# A helical minibinder against the ribonuclease P protein

The starting design was a 94-residue helical minibinder, modelled with its third helix lying across the ribonuclease P protein component from Desulfurobacteriaceae.

Target sequence: MEKKINFTFKKHERLRKQSDFKRVFDSGKSLGGVTVAFYFVSNNVDYPRAGFIASKKISKRAVDRNRAKRLMREVFRLNKHKLKPVDIIFIARKGILGKKYHDVESDFLKLAKKADILREE

Starting design: MSDEPISEERKEELLRELLRLMDEFAASGNDDAIFQEAIKLAEHLARKFRRSAEKDEFAYFLHELKMIIKKTKDEKLREEQLALLDRVWDILDQ

Predicted complex (target, then binder):
């Protein structure tokens, strides 16, 4: 049974090639908030794709970095249906530590509106 | 030239060393001698990391290095530094 909105984070929706990471970084478009920043550029497929980075700069603890990546991945998974077809790299910022899903989602959606990467309803 | 696997602890150590050199490069006013140390290490890590879980974090550090290089005032030197960085990206993408 198929849902009208598919919330599964599919394998083809993940940015994997380092040439794709370089292309997104080199396009120069980025925005940052308290919990996350992201780089983005329009893509040639009909769906958004994402990569997620939580560097040692935000915490020396792997559990913190893994939780940060999981939060960002969940935000993308549950909101990707709202996005234009962009390639986007999420970067965790130190402000993500100790935050909950809703804090990160709110921060992302405000930034996504500012970046003009939300679909019109 | 080394083709041996490296431990997760060694990977973290080398990434920390690269970050330290990048900080020194920026703090020195983009001293090329420090850049040459940083780019040598980055090239070595690209060969070690192109199939590893640290690959995405490493890619982000290459982007941050590019942002530092863009502040190098001598245009010819900056272009040479950027070309060396592009070679590291090519290695990583293999």
């Amino acid at each position: 049974m198929e849902k009208k909105i598919n919330f599964t984070f599919k394998k083809h929706e993940r940015l994997r090639k380092q040439s794709d990471f370089k292309r997104v970084f080199d396009s120069g478009k980025s925005l940052g908030g308290v919990t996350v920043a992201f780089y983005f550029v329009s893509n040639n497929v009909d769906y958004p794709r994402a990569g997620f980075i939580a560097s040692k700069k935000i915490s020396k603890r792997a559990v913190d970095r893994n939780r940060a990546k999981r939060l960002m991945r969940e935000v993308f998974r549950l909101n990707k249906h709202k996005l234009k077809p962009v390639d986007i790299i999420f970067i965790a910022r130190k402000g993500i530590l100790g935050k909950k899903y809703h804090d990160v989602e709110s921060d992302f959606l405000k930034l996504a509106k500012k970046a003009d990467i939300l679909r019109e309803e | 030239m080394s083709d041996e696997p490296i431990s997760e602890e060694r990977k973290e150590e080398l990434l920390r060393e690269l970050l330290r050199l990048m900080d020194e490069f920026a703090a020195s006013g983009n001293d090329d001698a420090i850049f040459q140390e940083a780019i040598k290490l980055a090239e070595h890590l690209a060969r070690k990391f192109r199939r590893s879980a640290e690959k995405d974090e490493f890619a982000y550090f290459l982007h941050e290095l590019k942002m530092i290089i863009k502040k190098t005032k001598d245009e010819k030197l900056r272009e040479e530094q950027l070309a060396l960085l592009d070679r590291v990206w090519d290695i990583l993408d293999q």

From helix 3, Y60 rested against target F25, I53 and I91, while D56 and H63 hydrogen-bonded to target Q18 and Y39, respectively. Helix 4 set W89 against target Q18 and K22, and helix 1 ran past target K56 and K57. Throughout, target residues are labelled as such, and all others belong to the binder.

Nothing here was measured: the structures were computed, and the effect of each substitution was deduced from how favorable the predicted interface looked. Each mutant was built on, and compared with, the best design up to that point, called the template.

## Helix 3 and the basic residues beside it

A59->S was predicted to stabilize the complex. The alanine had only grazed target Q18 and F25, and the serine added equally light contact with target F21 and I53. A slightly larger side chain may have filled the space better, though such faint contacts offer little explanation. This mutant became the template.

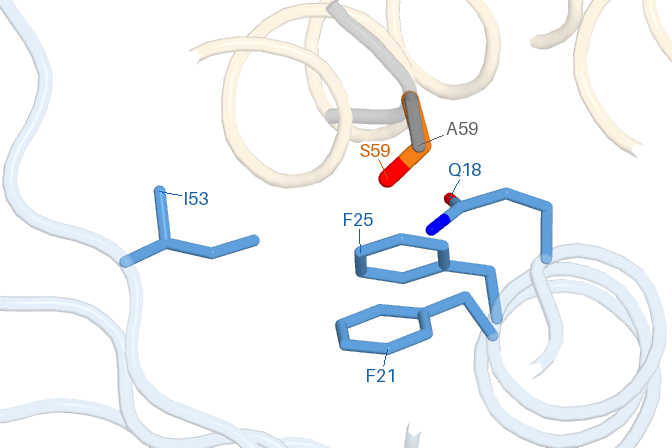
A59->S beside target Q18, F21, F25 and I53, with the old side chain in gray, the new one in orange and target residues in blue. Here and below, any dashes link polar atoms that lie close in one sampled model; the description keeps to bonds found in a majority of the models.

D56->L left predicted stability about where it was, so the template stood. Leucine gave up the hydrogen bond to target Q18, kept contact with target F21 and reached target G51, I53 and I89. Nearby, E57 lost its bonds to target K56, while E12 gained a salt bridge to that lysine. Added nonpolar packing plausibly offset the polar losses.

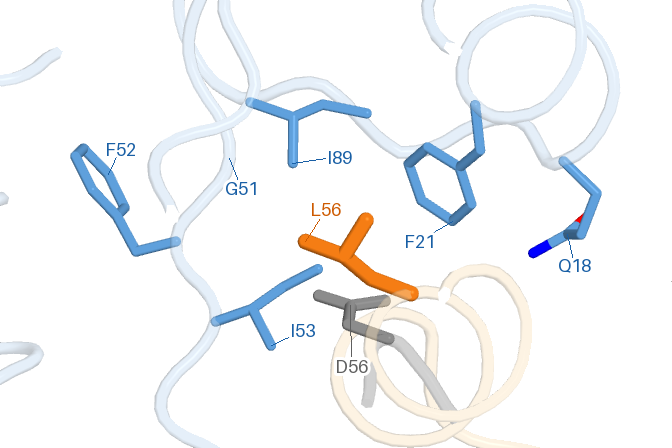
D56->L among target Q18, F21, G51, I53 and I89.

R16->D + E57->D stabilized the complex in the prediction. R16 had made no lasting contact, whereas D16 formed a salt bridge with target K56, as did E12. The shorter acid at position 57 left target K56 for a salt bridge with target K69 and a hydrogen bond to the backbone of target A54. The acids seem to have been better distributed over this basic surface, although neither substitution was tested alone. Both were carried forward.

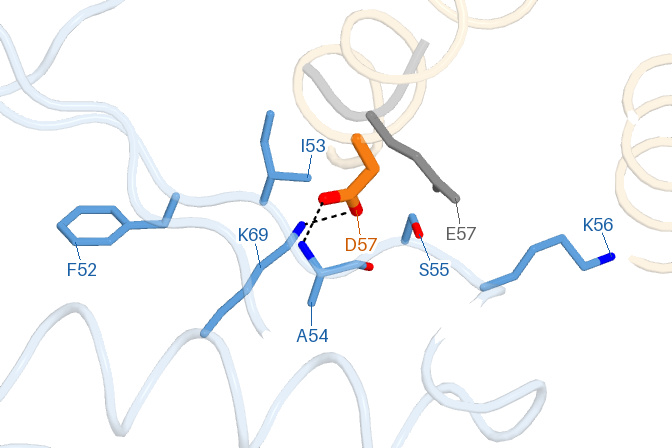
E57->D with target A54, S55, K56 and K69.

E54->Y + D93->Q was predicted to destabilize the complex and was dropped. Tyrosine lost the glancing contact of E54 with target R65. Glutamine lay against target Q18 and S19 but lacked the aspartate's hydrogen bond to the target Q18 backbone. D57 also lost its links to target A54 and K69, so part of the cost may have been indirect.

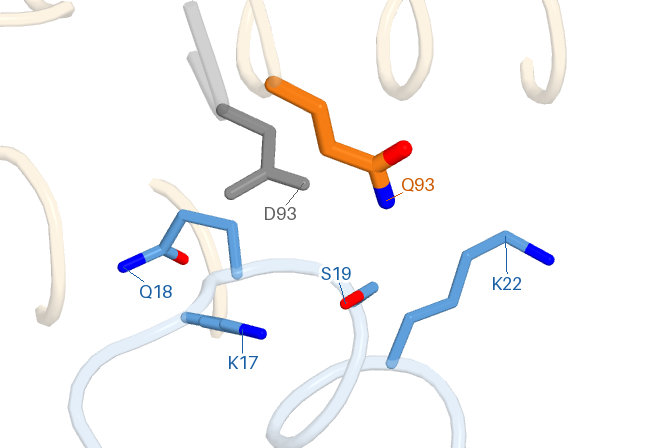
D93->Q near target K17, Q18, S19 and K22.

With L19->D + E64->D, the predicted destabilization was large, and the template was kept. Position 19 still skimmed target K57, and D64 retained the salt bridge to it. Elsewhere, E12 lost its salt bridge to target K56 and F61 came away from target S55. These modest changes do not readily account for so large a penalty.

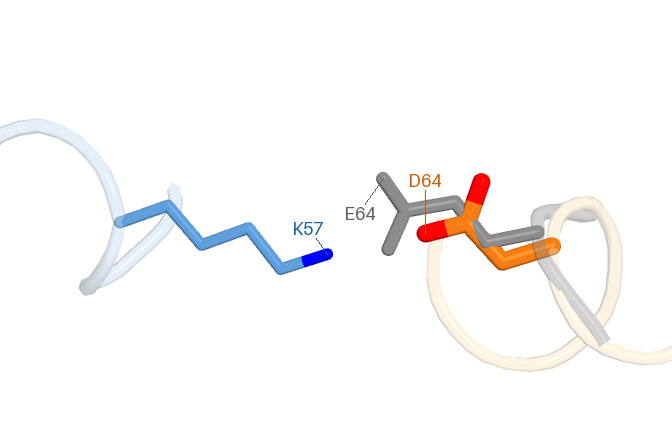
E64->D next to target K57.

## The aromatic center and its neighbors

D56->N + Y60->T was predicted to destabilize the complex severely and was discarded. The binder could no longer be placed reliably, leaving no new contacts to read. Threonine is much too short to cover target F25, I53 and I91 as the tyrosine ring had, which is a likely cause, but the loss of charge at position 56 may have contributed.

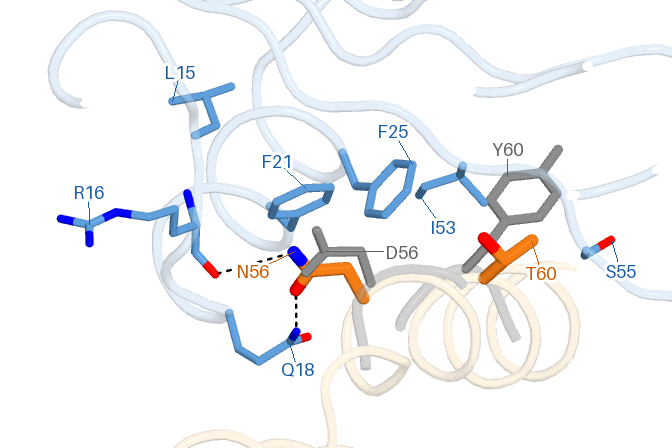
D56->N + Y60->T with target Q18, F21, F25 and I53.

Y60->M + F61->L also gave a far less stable predicted complex and was not kept. Its binding geometry was uncertain. In the template, Y60 had covered the hydrophobic patch and F61 had leaned on target S55 and K57. Both replacements were nonpolar, which suggests that hydrophobicity alone could not stand in for the shape of one or both rings.

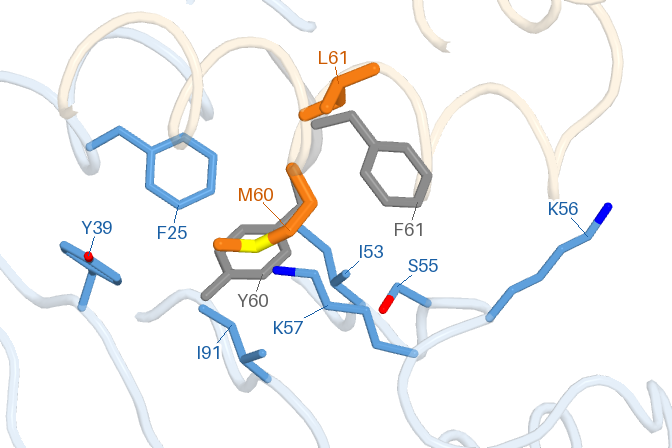
Y60->M + F61->L with target F25, I53, S55, K57 and I91.

E54->R made no appreciable difference to predicted stability, and the glutamate stayed. The substitution put a positive charge near target R65, which E54 had only brushed, and E12 stopped packing against target K56. Any repulsion was apparently mild, perhaps because long, flexible side chains at the edge of an interface can avoid each other.

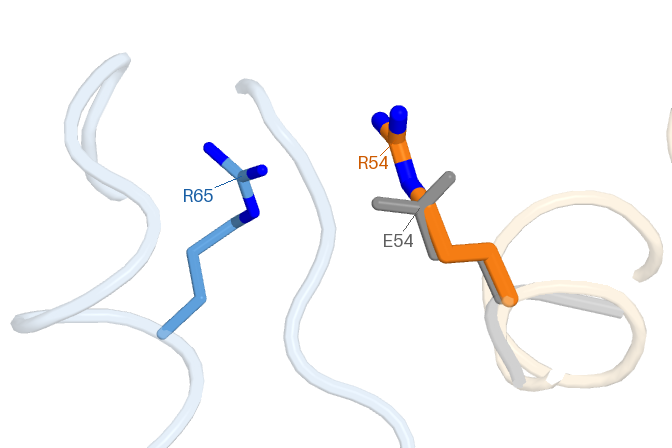
E54->R beside target R65.

D57->F + W89->A was predicted to destabilize the complex strongly and was rejected. No dependable binding mode emerged. Phenylalanine could not reproduce the polar bonds of D57 to target A54 and K69, and alanine removed a broad ring that had spanned target Q18, F21, K22 and F25. Either loss could have been responsible.

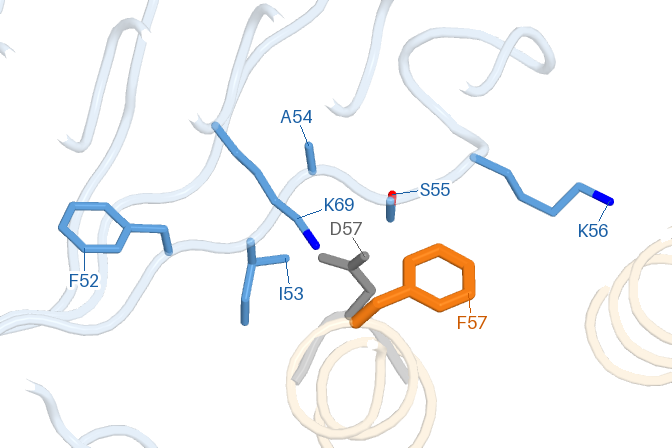
D57->F, with the mutant overlaid on the template's pose, near target A54, S55, K56 and K69.

For D57->F + D93->Y, the prediction was again a sharp destabilization, leaving the template unchanged. The binder's position was unresolved here too. Besides removing the acid that paired with target K69, the mutant put a bulky ring where D93 had bonded to the target Q18 backbone. The recurrence cast suspicion on F57 without isolating it.

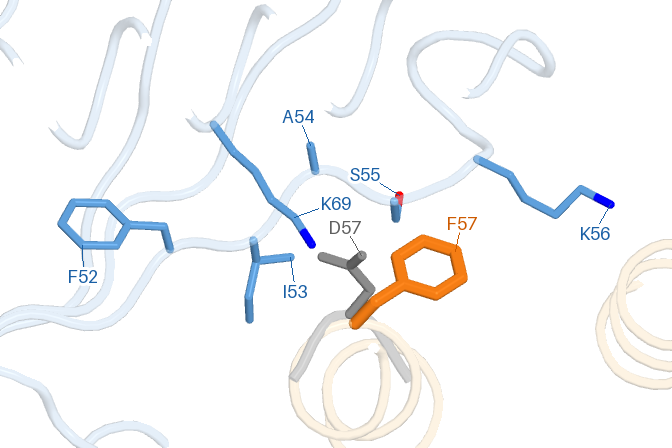
D57->F from this mutant, superimposed on the template's pose, with target I53, A54, S55 and K69.

A53->L + H63->F was computed to be heavily destabilizing and was set aside. Leucine lost the faint contact of A53 with target K69. Phenylalanine still sat against target F25 and Y39 but could not make the histidine's hydrogen bond to that tyrosine. F61 and W89 also slipped from target S55 and F21, respectively. The missing hydrogen bond is a reasonable suspect, though the bulk at position 53 cannot be excluded.

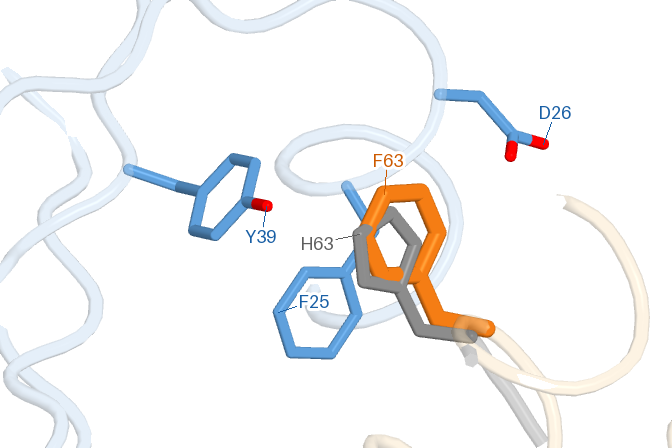
H63->F with target F25, D26 and Y39.

S59->H + W89->N greatly destabilized the modelled complex and went no further. No trustworthy arrangement of the chains was found. Histidine may have crowded the space that serine had occupied near target F21 and F25, while asparagine offered little of the tryptophan's surface to those same rings.

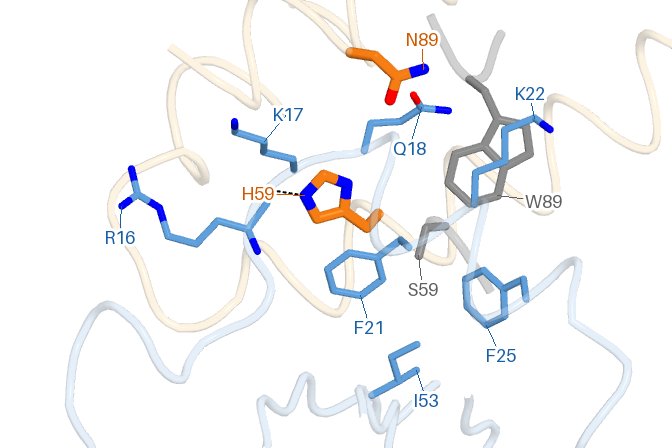
S59->H + W89->N among target Q18, F21, K22, F25 and I53.

## The start of helix 3 and its surroundings

D56->T + F61->L was predicted to destabilize the complex, so the template remained. Threonine preserved the contacts with target Q18 and F21, hydrogen bond included, and added target I53. Leucine, however, made no consistent contact where F61 had met target S55 and K57, and W89 lost target F21. Since position 56 had already tolerated leucine, the lost ring at 61 is the likelier cause.

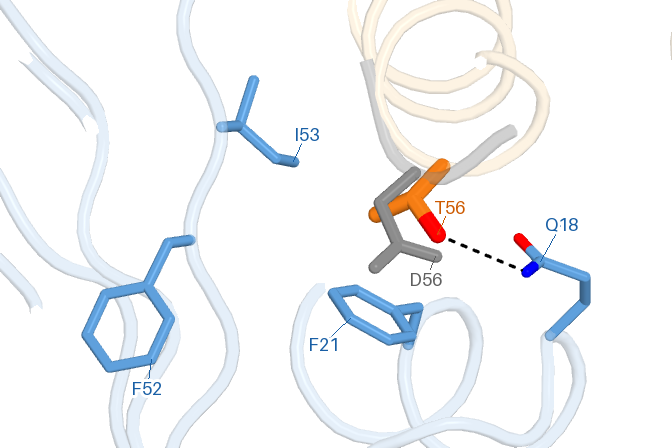
D56->T with target Q18, F21, F52 and I53.

K55->A + D93->A was predicted to stabilize the complex and became the new template. A55 still rested on target Q18, while A93 gave up the backbone hydrogen bond to that residue and barely reached it. D56 gained a salt bridge with target R14. Removing the neighboring lysine may have freed D56 to pair with the arginine, but the two alanines were not tested separately.

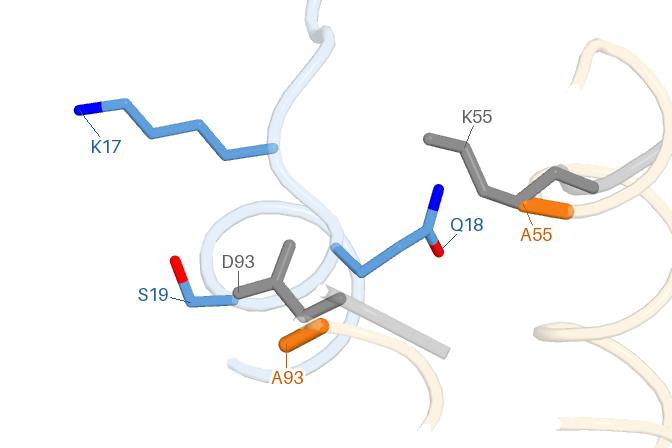
K55->A + D93->A near target K17, Q18 and S19.

F49->Y + A53->P was essentially neutral for predicted stability and was not adopted. Position 49, on helix 2, made no regular contact with either side chain, and proline only just reached target K69. F61 gained packing against target K57 as E64 lost it, and E12 lost a backbone hydrogen bond to target K56. These shifts may have roughly cancelled.

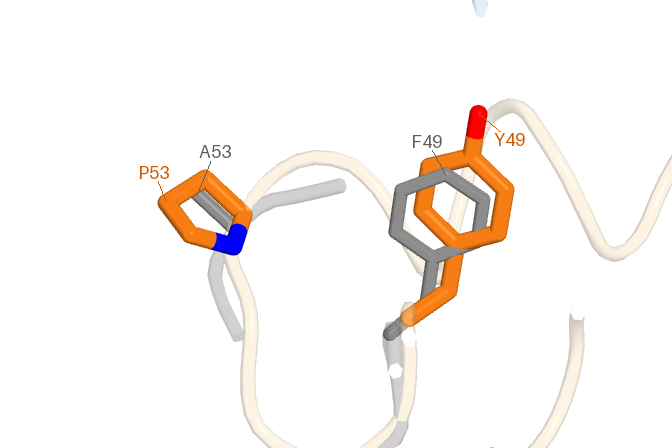
F49->Y + A53->P, with no target residue near enough to be drawn.

D57->F + Y60->F brought a large predicted destabilization and was rejected. F60 kept the tyrosine's contacts with target F25, I53 and I91, whereas F57 merely lay against target S55, without the aspartate's bonds to target A54 and K69. That points to position 57, consistent with the other F57 mutants, although the tyrosine hydroxyl may also have mattered.

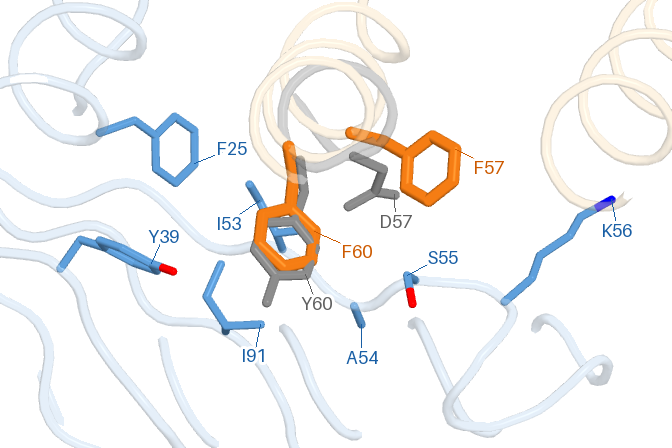
D57->F + Y60->F with target F25, I53, A54, S55 and I91.

## The interface as a whole

The best design carried R16->D + K55->A + E57->D + A59->S + D93->A. Its interface was modelled with confidence, and its complex was predicted to be far more stable than the starting one.

Final design: MSDEPISEERKEELLDELLRLMDEFAASGNDDAIFQEAIKLAEHLARKFRRSAEADDFSYFLHELKMIIKKTKDEKLREEQLALLDRVWDILAQ

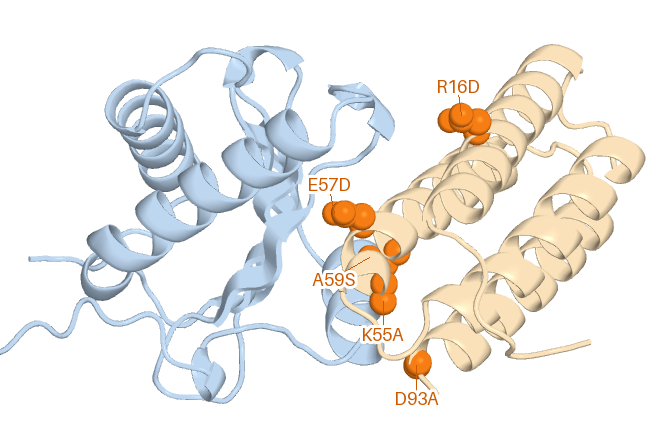
The whole final complex, with the target in pale blue, the binder in pale orange and side chains that differ from the start as orange spheres.

The predictions favored an aromatic center: Y60 over target F25, I53 and I91, F61 against target S55, H63 hydrogen-bonded to target Y39, and W89 across target Q18, F21, K22 and F25. Every mutant that replaced one of these fared worse, though always with a second substitution present.

Around that center, they favored acids facing the target's basic residues: E12 and D16 at target K56, D56 at target R14, D57 at target K69, E64 at target K57 and D86 at target K22. K66 supplied the reverse pairing with target D26. Small side chains suited positions 55, 59 and 93, while position 54 tolerated arginine and position 56 tolerated leucine in earlier templates.

The predictions argued against shrinking the central rings, giving up the polar ring at 63, or putting phenylalanine in place of the short acid at 57. Nor was extra negative charge enough in itself: aspartates at 19 and 64 together were strongly disfavored, so the position and reach of each acid appeared to matter as well.